The target is a DUF721 domain-containing protein from a Deltaproteobacteria bacterium, possibly a single domain of it: MSTGRRRRGQPVSIGQLVPTVLDELGIGGGARIVRVVKCWKQAVGPEVAMHCRPVSFRAGDVLEAEVDSSVWCQQLKLRAPQLVAALRDALGDDAPRDLRFRVGSGL

The starting binder is an antibody Fv with a heavy and a light chain: VH: QVQLVQSGAEVKKPGASVKVSCKASGYTFTNFFIHWVRQAPGQGLEWMGWIDPEDGNTNYAQKFQGRVTMTRDTSISTAYMELSRLRSDDTAVYYCARLSVDPDVPPGIGFAYWGQGTLVTVSS VL: DIQMTQSPSSLSASVGDRVTITCRASQSIGSILNWYQQKPGKAPKLLIYAASRLQSGVPSRFSGSGSGTDFTLTISSLQPEDFATYYCQQNKSDTLTFGQGTKVEIK

Modelled complex:
Amino acid sequence: MSTGRRRRGQPVSIGQLVPTVLDELGIGGGARIVRVVKCWKQAVGPEVAMHCRPVSFRAGDVLEAEVDSSVWCQQLKLRAPQLVAALRDALGDDAPRDLRFRVGSGL
Amino acid sequence: QVQLVQSGAEVKKPGASVKVSCKASGYTFTNFFIHWVRQAPGQGLEWMGWIDPEDGNTNYAQKFQGRVTMTRDTSISTAYMELSRLRSDDTAVYYCARLSVDPDVPPGIGFAYWGQGTLVTVSS
Amino acid sequence: DIQMTQSPSSLSASVGDRVTITCRASQSIGSILNWYQQKPGKAPKLLIYAASRLQSGVPSRFSGSGSGTDFTLTISSLQPEDFATYYCQQNKSDTLTFGQGTKVEIK
């Protein structure tokens, strides 16, 4: 049994698809999420990144993130304004307007 | 001041369902999970599951999968736990509880806030 | 599921005694362990969180220690109001579990 449902944030390899083409096809922020993933650990800090990973953009410019427990999910919801501000500092126009956290199995 | 106020005691027959409410006050309801814990007479504490009031996402203890449904109404800051197909061994006090906050100790927090408990008696 | 085993199931002690209750997890939970006190007819009261952190308003005679799988609650000088049942509880997994409880009675 694993010690948790946690995954590290993942750097994007050079072999991934051209992000601009994915955006033009309307596939829901494929290139944008790649840029978020690249900056994630720097923006949110190493401790948050160990327990929380970005997943996808949703309607309303909301970034959905998965968290490995209800305790971390609650803590991060309380920090959401500060985390959005940190993402804005790191990503500029790519930063989400808001964060949504859910407990998930993929970390 | 954080308060969790539960609905009153209920007497049910086997095979029926019960729905216990938990009204929260003194904090932003959607920011905190509500957990449900029960305690049979003379027995220990048993975690049943949680609900995230923000989006309604839930997680249930395996023992209660298929019999428990947790819901909420954010307009009145109230969480609900419904247990179906009741048996006599479901006789217990049912509590709602909320986790505390400690910004210095992630994620080490516990249930600082509890409802007063709701006795559900299942008898023929 | 992570099983939590408390020892002893019950104990008798005198006012002023040092009381020690142990809790063992079936797998490592780090320091994500809470202790509760429950008096008859009342909801549980949080005493200790994160294995060793004293909850606000809890007397300093209560202390917690341990990490990994083995944890201890200590009452340094038992008082008349400390007759209760004590529970440990883990939040490491998303399926939370309690120990079976330890009843503390006065001699």
């Amino acid at each position: 049994m694993s010690t948790g449902r946690r995954r590290r944030g993942q750097p994007v390899s050079i072999g991934q698809l051209v992000p601009t083409v994915l955006d033009e096809l309307g596939i829901g922020g494929g290139a944008r999420i790649v840029r978020v993933v690249k900056c994630w650990k720097q923006a949110v800090g190493p401790e948050v990144a160990m327990h929380c990973r970005p997943v996808s953009f949703r309607a309303g410019d909301v970034l959905e993130a998965e968290v490995d427990s209800s305790v971390w999910c609650q803590q991060l919801k309380l920090r959401a304004p500060q985390l959005v501000a940190a993402l804005r500092d790191a990503l500029g126009d790519d930063a989400p307007r808001d964060l949504r956290f859910r407990v998930g199995s993929g970390l | 001041q954080v308060q969790l106020v539960q609905s009153g005691a209920e007497v049910k027959k086997p095979g029926a369902s019960v729905k216990v409410s938990c009204k929260a006050s003194g904090y932003t309801f959607t920011n905190f999970f509500i957990h449900w814990v029960r305690q049979a007479p003379g027995q220990g504490l048993e975690w049943m599951g949680w609900i995230d009031p923000e989006d309604g996402n839930t997680n249930y203890a395996q023992k209660f999968q298929g019999r428990v449904t947790m819901t909420r109404d954010t307009s009145i800051s109230t969480a609900y736990m419904e247990l179906s197909r009741l048996r006599s061994d479901d006789t217990a006090v049912y509590y709602c509880a909320r986790l505390s906050v400690d910004p210095d100790v992630p994620p080490g927090i516990g249930f600082a806030y509890w409802g007063q408990g709701t006795l559900v008696t299942v008898s023929s | 599921d992570i099983q939590m085993t408390q020892s002893p199931s019950s104990l008798s002690a005198s006012v002023g005694d040092r009381v020690t209750i142990t809790c063992r997890a079936s797998q490592s939970i780090g320091s994500i362990l809470n202790w509760y006190q429950q008096k008859p007819g009342k909801a549980p009261k949080l005493l200790i969180y994160a294995a060793s952190r004293l909850q606000s308003g809890v007397p300093s005679r209560f202390s917690g220690s341990g990490s990994g799988t083995d944890f201890t609650l200590t009452i340094s000088s038992l008082q008349p109001e400390d007759f209760a049942t004590y529970y440990c509880q883990q939040n490491k997994s998303d399926t939370l579990t309690f120990g079976q409880g330890t009843k503390v009675e006065i001699k």

The site centers on the target's helical stretch from S70 to R79, along with loop residues D68 and S69, helix residue E47, and strand residues R100, R102 and V103. Numbering is sequential along each chain, and antibody residues are marked heavy or light. Every structure and outcome here comes from computation, and no affinity has been measured. Each candidate is built on the best design so far and compared with it.

What happens when heavy F33H, L99K and D102T are combined? Heavy F33, in CDR-H1, lies against target S70, C73 and V103. In CDR-H3, heavy L99 meets target V71 and Q74, and heavy D102 grazes target Q75.

The combination is computed to be strongly unfavorable and is dropped. No reliable complex emerges. Putting polar or charged groups in place of two hydrophobic contact residues probably disrupts packing, though the blame cannot be divided.

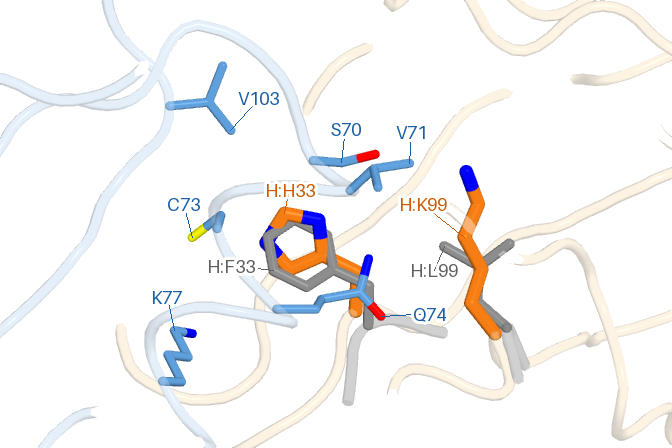
Heavy F33H and L99K beside target S70, V71, C73, Q74, K77 and V103, with old side chains gray, new ones orange and target residues blue. Each close-up shows one of several predicted models, with close polar atoms joined by dashes; the text goes by what most predictions agree on, which may be fewer bonds.

How does light Q27E fare? This CDR-L1 glutamine has no lasting contact with the target.

It is predicted to be neutral and is not kept. The glutamate also stays clear of the target, which probably leaves its charge without a partner. Heavy P106 picks up target Q75, to no evident benefit.

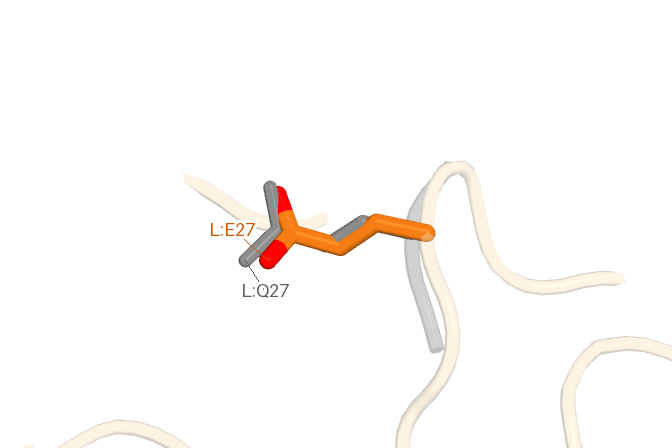
Light Q27E, with the old binder laid onto the new pose and no target residue near enough to draw.

What does removing a methyl group with heavy T30S do? The threonine, in CDR-H1, only brushes target K77.

Predicted affinity is essentially unchanged, so the threonine stays. Serine loses the faint contact, which apparently contributes little.

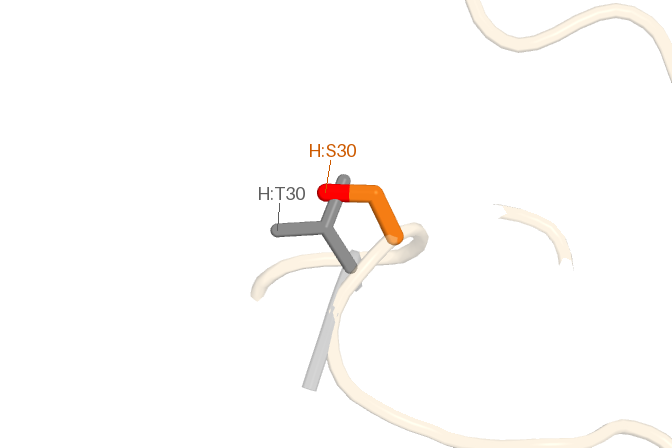
Heavy T30S, with no target residue near enough to draw.

What follows from heavy D52K and N57F, both in CDR-H2? Heavy D52 forms a salt bridge with target K77, while heavy N57 skims target V103.

This candidate scores far below the best design so far and is discarded. Its placement on the target is too uncertain to read. The likely cause is a lysine facing target K77, turning attraction into repulsion, although the phenylalanine may contribute.

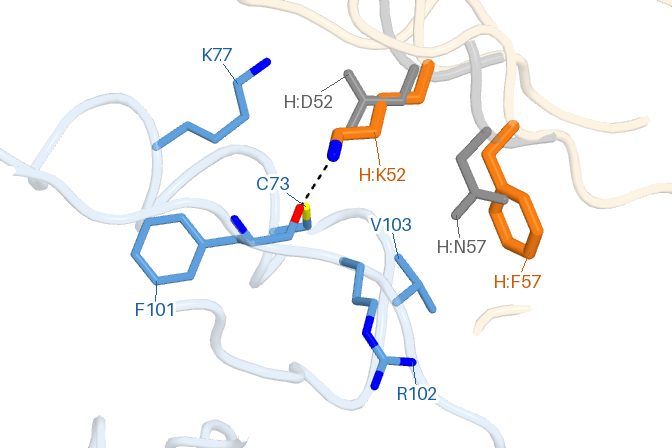
Heavy D52K and N57F near target C73, K77, F101, R102 and V103.

What is the effect of light D94G? This CDR-L3 aspartate makes glancing contact with target S69, S70 and V103.

Predicted affinity falls, and the aspartate is retained. Glycine gives up those contacts and merely brushes target D68. The side chain may help seat this edge of the interface, or glycine may make the loop too flexible.

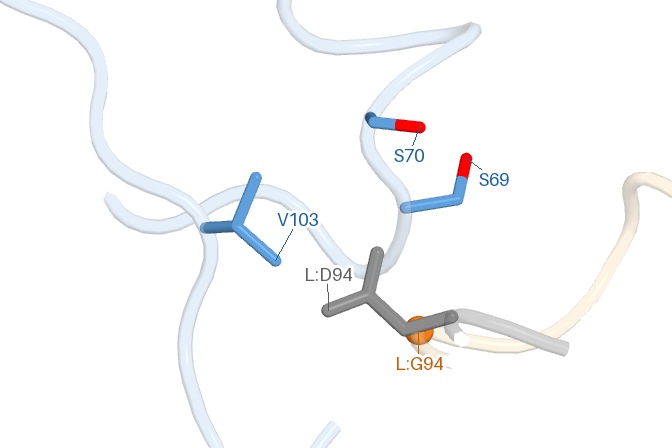
Light D94G beside target S69, S70 and V103.

How do heavy F32Y, S100L and P103L perform together? Heavy F32, in CDR-H1, rests against target Q74 and L78. In CDR-H3, heavy S100 has a backbone-mediated hydrogen bond with target Q74, and heavy P103 does not engage the target.

The set is predicted to be beneficial, and all three substitutions carry forward. Heavy Y32 preserves the ring's contacts, heavy L100 loses touch with the target, and heavy L103 reaches target R79. Target Q74 gains a backbone hydrogen bond from heavy N31 and contact with heavy V101, while heavy F33 meets target K77. Broader coverage of the helix plausibly helps, but no single substitution can be credited.

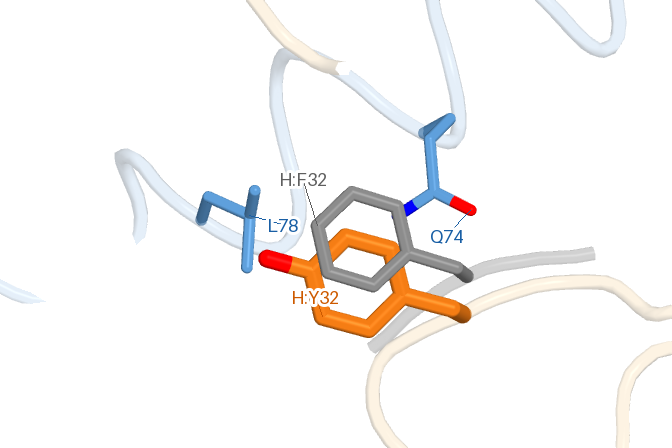
Heavy F32Y beside target Q74 and L78.

What does heavy V101P do in CDR-H3? The valine sits against target Q74, Q75 and L78.

The substitution is computed to be unfavorable and is left out. Proline only grazes target Q74 and L78. Backbone hydrogen bonds shift from heavy N31 and F33 to heavy L100 and D104, and heavy F33 leaves target K77. Proline's constrained backbone probably reshapes the loop at the expense of the valine's snug fit.

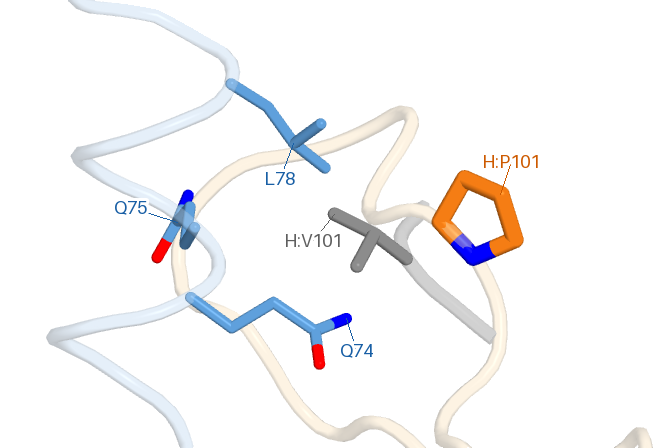
Heavy V101P beside target Q74, Q75 and L78.

What comes of heavy F33V, D102T and L103R? Heavy F33 now contacts target S70, C73, K77 and V103, and has a backbone hydrogen bond with target Q74. Heavy D102 brushes target Q75, and heavy L103 leans on target R79.

Predicted affinity falls sharply, and none is kept. The modelled complex is unreliable. Valine may leave a hollow where the ring was, and the new arginine may repel target R79, but these effects cannot be separated.

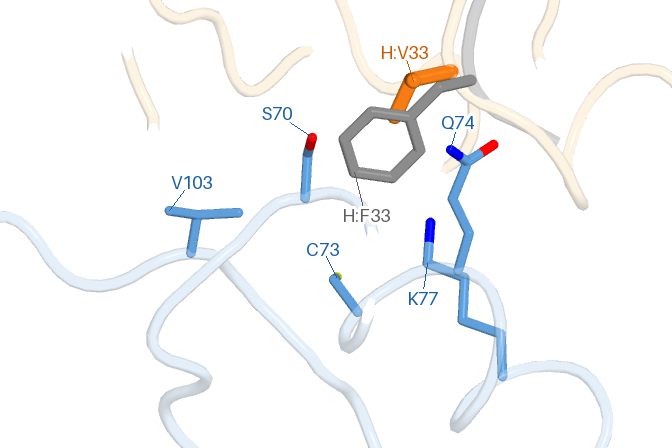
Heavy F33V beside target S70, C73, Q74, K77 and V103.

How does the design respond to heavy N59I with light N91V? Heavy N59, in CDR-H2, stays off the target, whereas light N91, in CDR-L3, touches target V71.

The pair scores above the best design so far, and both are adopted. Heavy I59 remains out of contact, and light V91 still meets target V71. Heavy F33 shifts from target S70 and V103 toward Q74. Heavy W50 leaves target V103 and hydrogen-bonds to S70, while heavy T30 gains a backbone hydrogen bond with target K77. Valine is plausibly a better partner than a polar amide for nonpolar target V71, though an indirect contribution from the isoleucine remains possible.

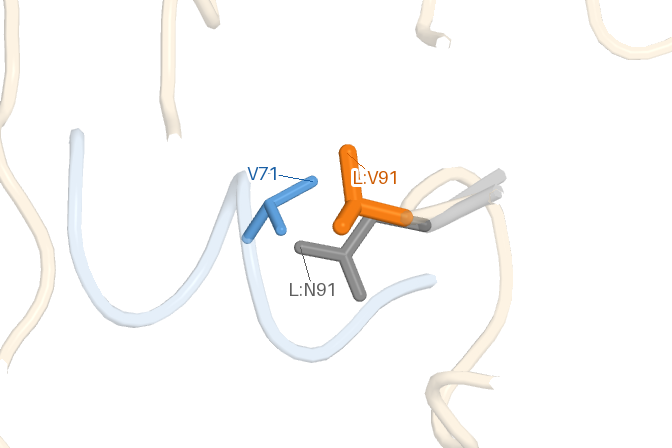
Light N91V beside target V71.

What happens with heavy Y32L? The tyrosine ring lies against target Q74 and L78.

Leucine is predicted to be highly deleterious, so tyrosine stays. No dependable binding arrangement is found. Both phenylalanine and tyrosine fit here, which suggests that a flat aromatic surface matters beyond hydrophobicity alone.

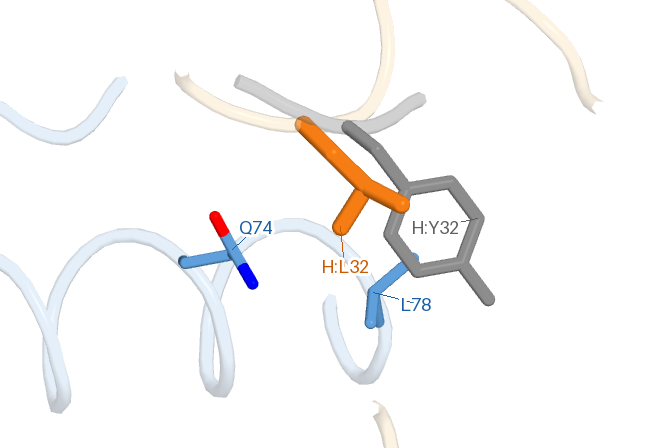
Heavy Y32L beside target Q74 and L78.

What about the neighboring substitution heavy N31D? The asparagine hydrogen-bonds to target Q74 through the backbone.

Predicted affinity rises, and the aspartate joins the best design so far. The hydrogen bond persists and no new contact appears, so the contacts do not explain the gain. Longer-range attraction to nearby target K77 is one possibility.

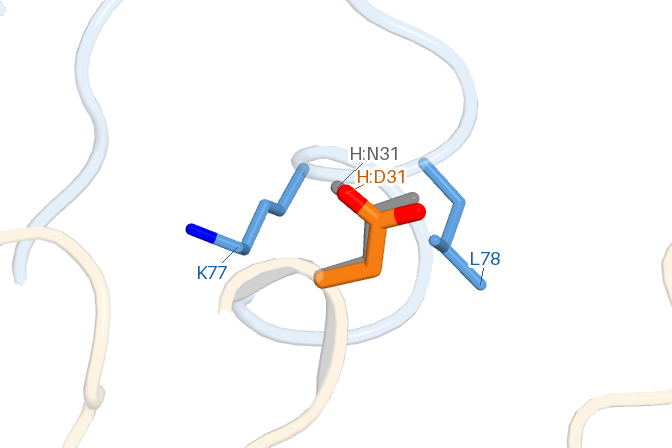
Heavy N31D near target K77 and L78.

How does a larger side chain, heavy L103W, fare in CDR-H3? The leucine rests against target R79.

It scores below the best design so far and is not adopted. Tryptophan settles against target L78 instead of R79, and heavy F33 regains target K77. The rigid, bulky ring may be unable to occupy the leucine's spot.

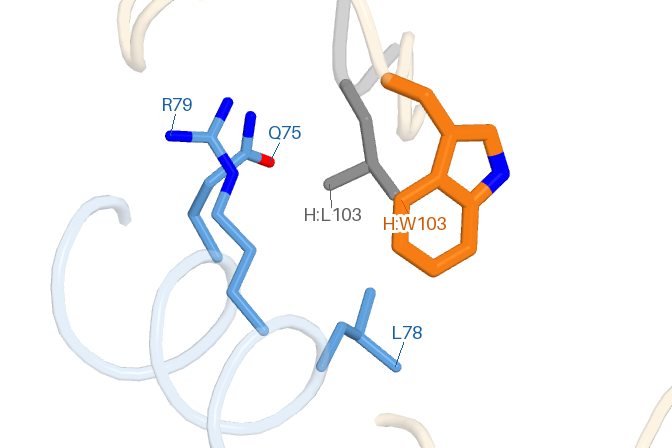
Heavy L103W near target Q75, L78 and R79.

What results from heavy P107G with light V91T and D94E? Heavy P107, in CDR-H3, contacts target V71 and W72 and has a backbone hydrogen bond with target Q75. Light V91 meets target V71. Light D94 now touches target V103 and has a backbone hydrogen bond with target S70.

The trio is computed to be very unfavorable and is set aside. Both light substitutions preserve their contacts, but heavy G107 only skims target W72 and Q75, while heavy D102 gains a backbone hydrogen bond with Q75. Losing proline's nonpolar ring and rigidity is the likeliest cause, although it is not tested alone.

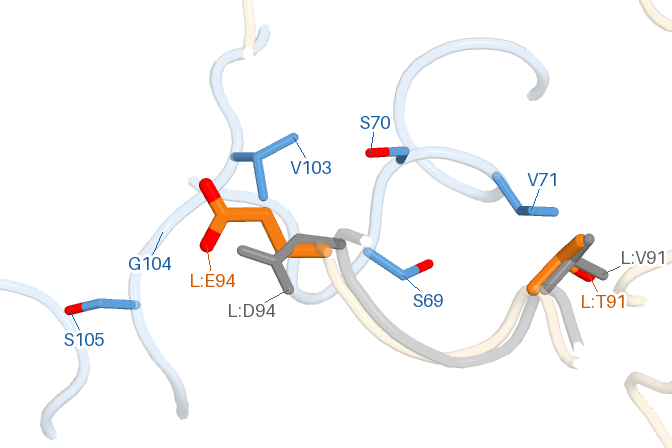
Light D94E and V91T near target S69, S70, V71 and V103.

What do heavy F33N and G108I do together? Heavy F33 lies against target C73 and Q74, with a backbone hydrogen bond to Q74. Heavy G108, in CDR-H3, makes no regular target contact.

Predicted affinity falls steeply, and neither is retained. Heavy N33 keeps the hydrogen bond but loses the ring's packing, and heavy I108 finds no partner. Heavy P106 leaves target W72 and heavy I109 leaves target V71, though heavy L103 reaches target L78. The missing ring and a loop distorted by replacing glycine could both contribute.

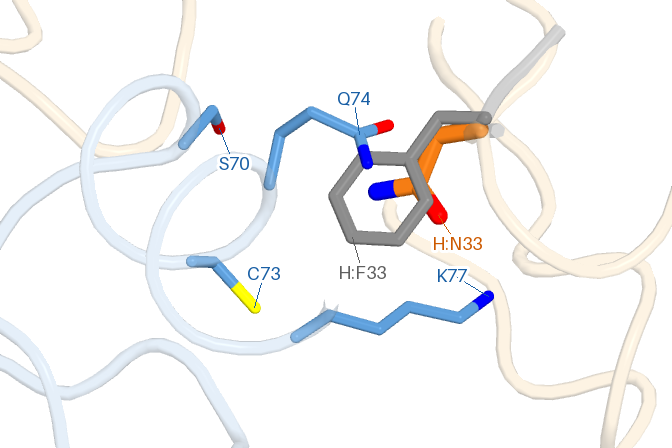
Heavy F33N beside target S70, C73, Q74 and K77.

What is the consequence of heavy D52Q? The aspartate sits against target K77 and forms a salt bridge with it.

This candidate scores far below the best design so far, so aspartate remains. Glutamine only grazes target C73, K77 and F101. Heavy W50 loses its hydrogen bond to target S70, and heavy P107 and light V91 lose target V71, despite some new packing elsewhere. Together with the earlier lysine candidate, this suggests that the negative charge helps anchor the whole interface.

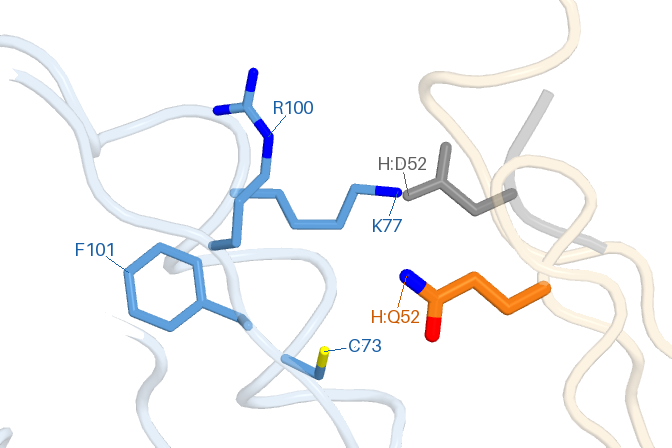
Heavy D52Q near target C73, K77, R100 and F101.

How does a small polar residue, heavy Y32S, perform? The tyrosine still covers target Q74 and L78.

The substitution is predicted to be strongly deleterious and is dropped. As with leucine, the binder cannot be placed reliably. Serine offers a hydroxyl without a ring, supporting the inference that the aromatic surface is what counts.

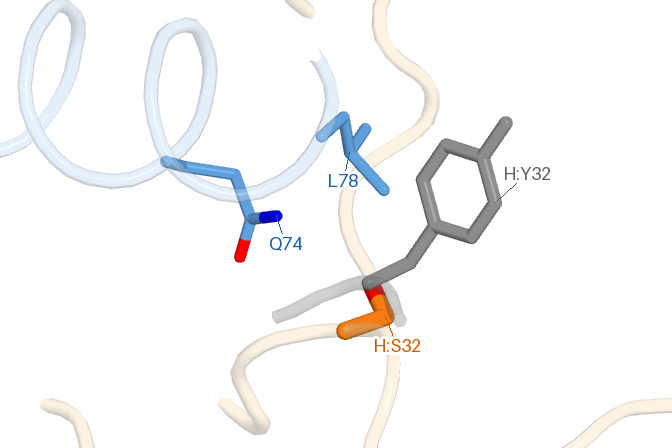
Heavy Y32S beside target Q74 and L78.

What does shortening a CDR-H3 side chain with heavy I109A do? The isoleucine contacts target V71 and Q75.

The change is computed to be favorable and is kept. Alanine still touches target V71 but no longer Q75, and heavy L103 adds contact with target L78. Less bulk may let the loop settle more comfortably along the helix.

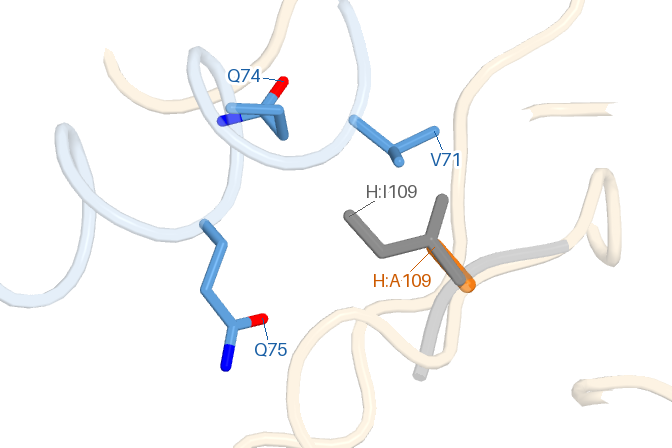
Heavy I109A near target V71, Q74 and Q75.

That candidate is the overall best, carrying heavy N31D, F32Y, N59I, S100L, P103L and I109A with light N91V. It scores far above the starting design, and its interface is predicted with confidence.

Its sequence is: VH: QVQLVQSGAEVKKPGASVKVSCKASGYTFTDYFIHWVRQAPGQGLEWMGWIDPEDGNTIYAQKFQGRVTMTRDTSISTAYMELSRLRSDDTAVYYCARLLVDLDVPPGAGFAYWGQGTLVTVSS VL: DIQMTQSPSSLSASVGDRVTITCRASQSIGSILNWYQQKPGKAPKLLIYAASRLQSGVPSRFSGSGSGTDFTLTISSLQPEDFATYYCQQVKSDTLTFGQGTKVEIK

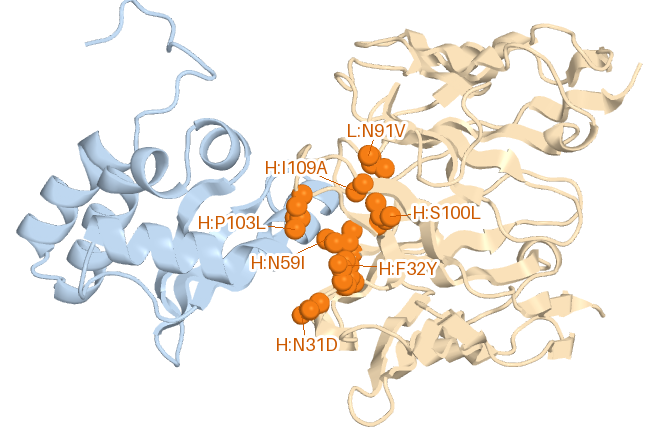
The whole final complex, with the target pale blue, the binder pale orange and side chains that differ from the start as orange spheres.

For this target, the predictions favor aromatic and nonpolar side chains along the helix, with acidic ones beside its lysine. Heavy position 32 wants an aromatic ring over target Q74 and L78. Heavy F33, against target C73 and Q74, also looks worth keeping, although its replacements all come with other substitutions. Target K77 calls for aspartate at heavy 52, supported by a salt bridge from heavy E54. Aspartate is also favored at heavy 31, and heavy D55 pairs with target R100.

The modelled interface covers target V71 with compact side chains at heavy P107, heavy A109 and light V91. Heavy P106 and P107 meet target W72, and heavy V101 and L103 cover the stretch from target Q75 to R79. Heavy W50 and light S93 and D94 hydrogen-bond with target S70.

The predictions argue against removing or reversing the charge at heavy 52, losing the ring at heavy 32, and placing proline at heavy 101, tryptophan at heavy 103 or glycine at light 94. Extra bulk at heavy 109 is also disfavored and, less certainly, so is glycine at heavy 107.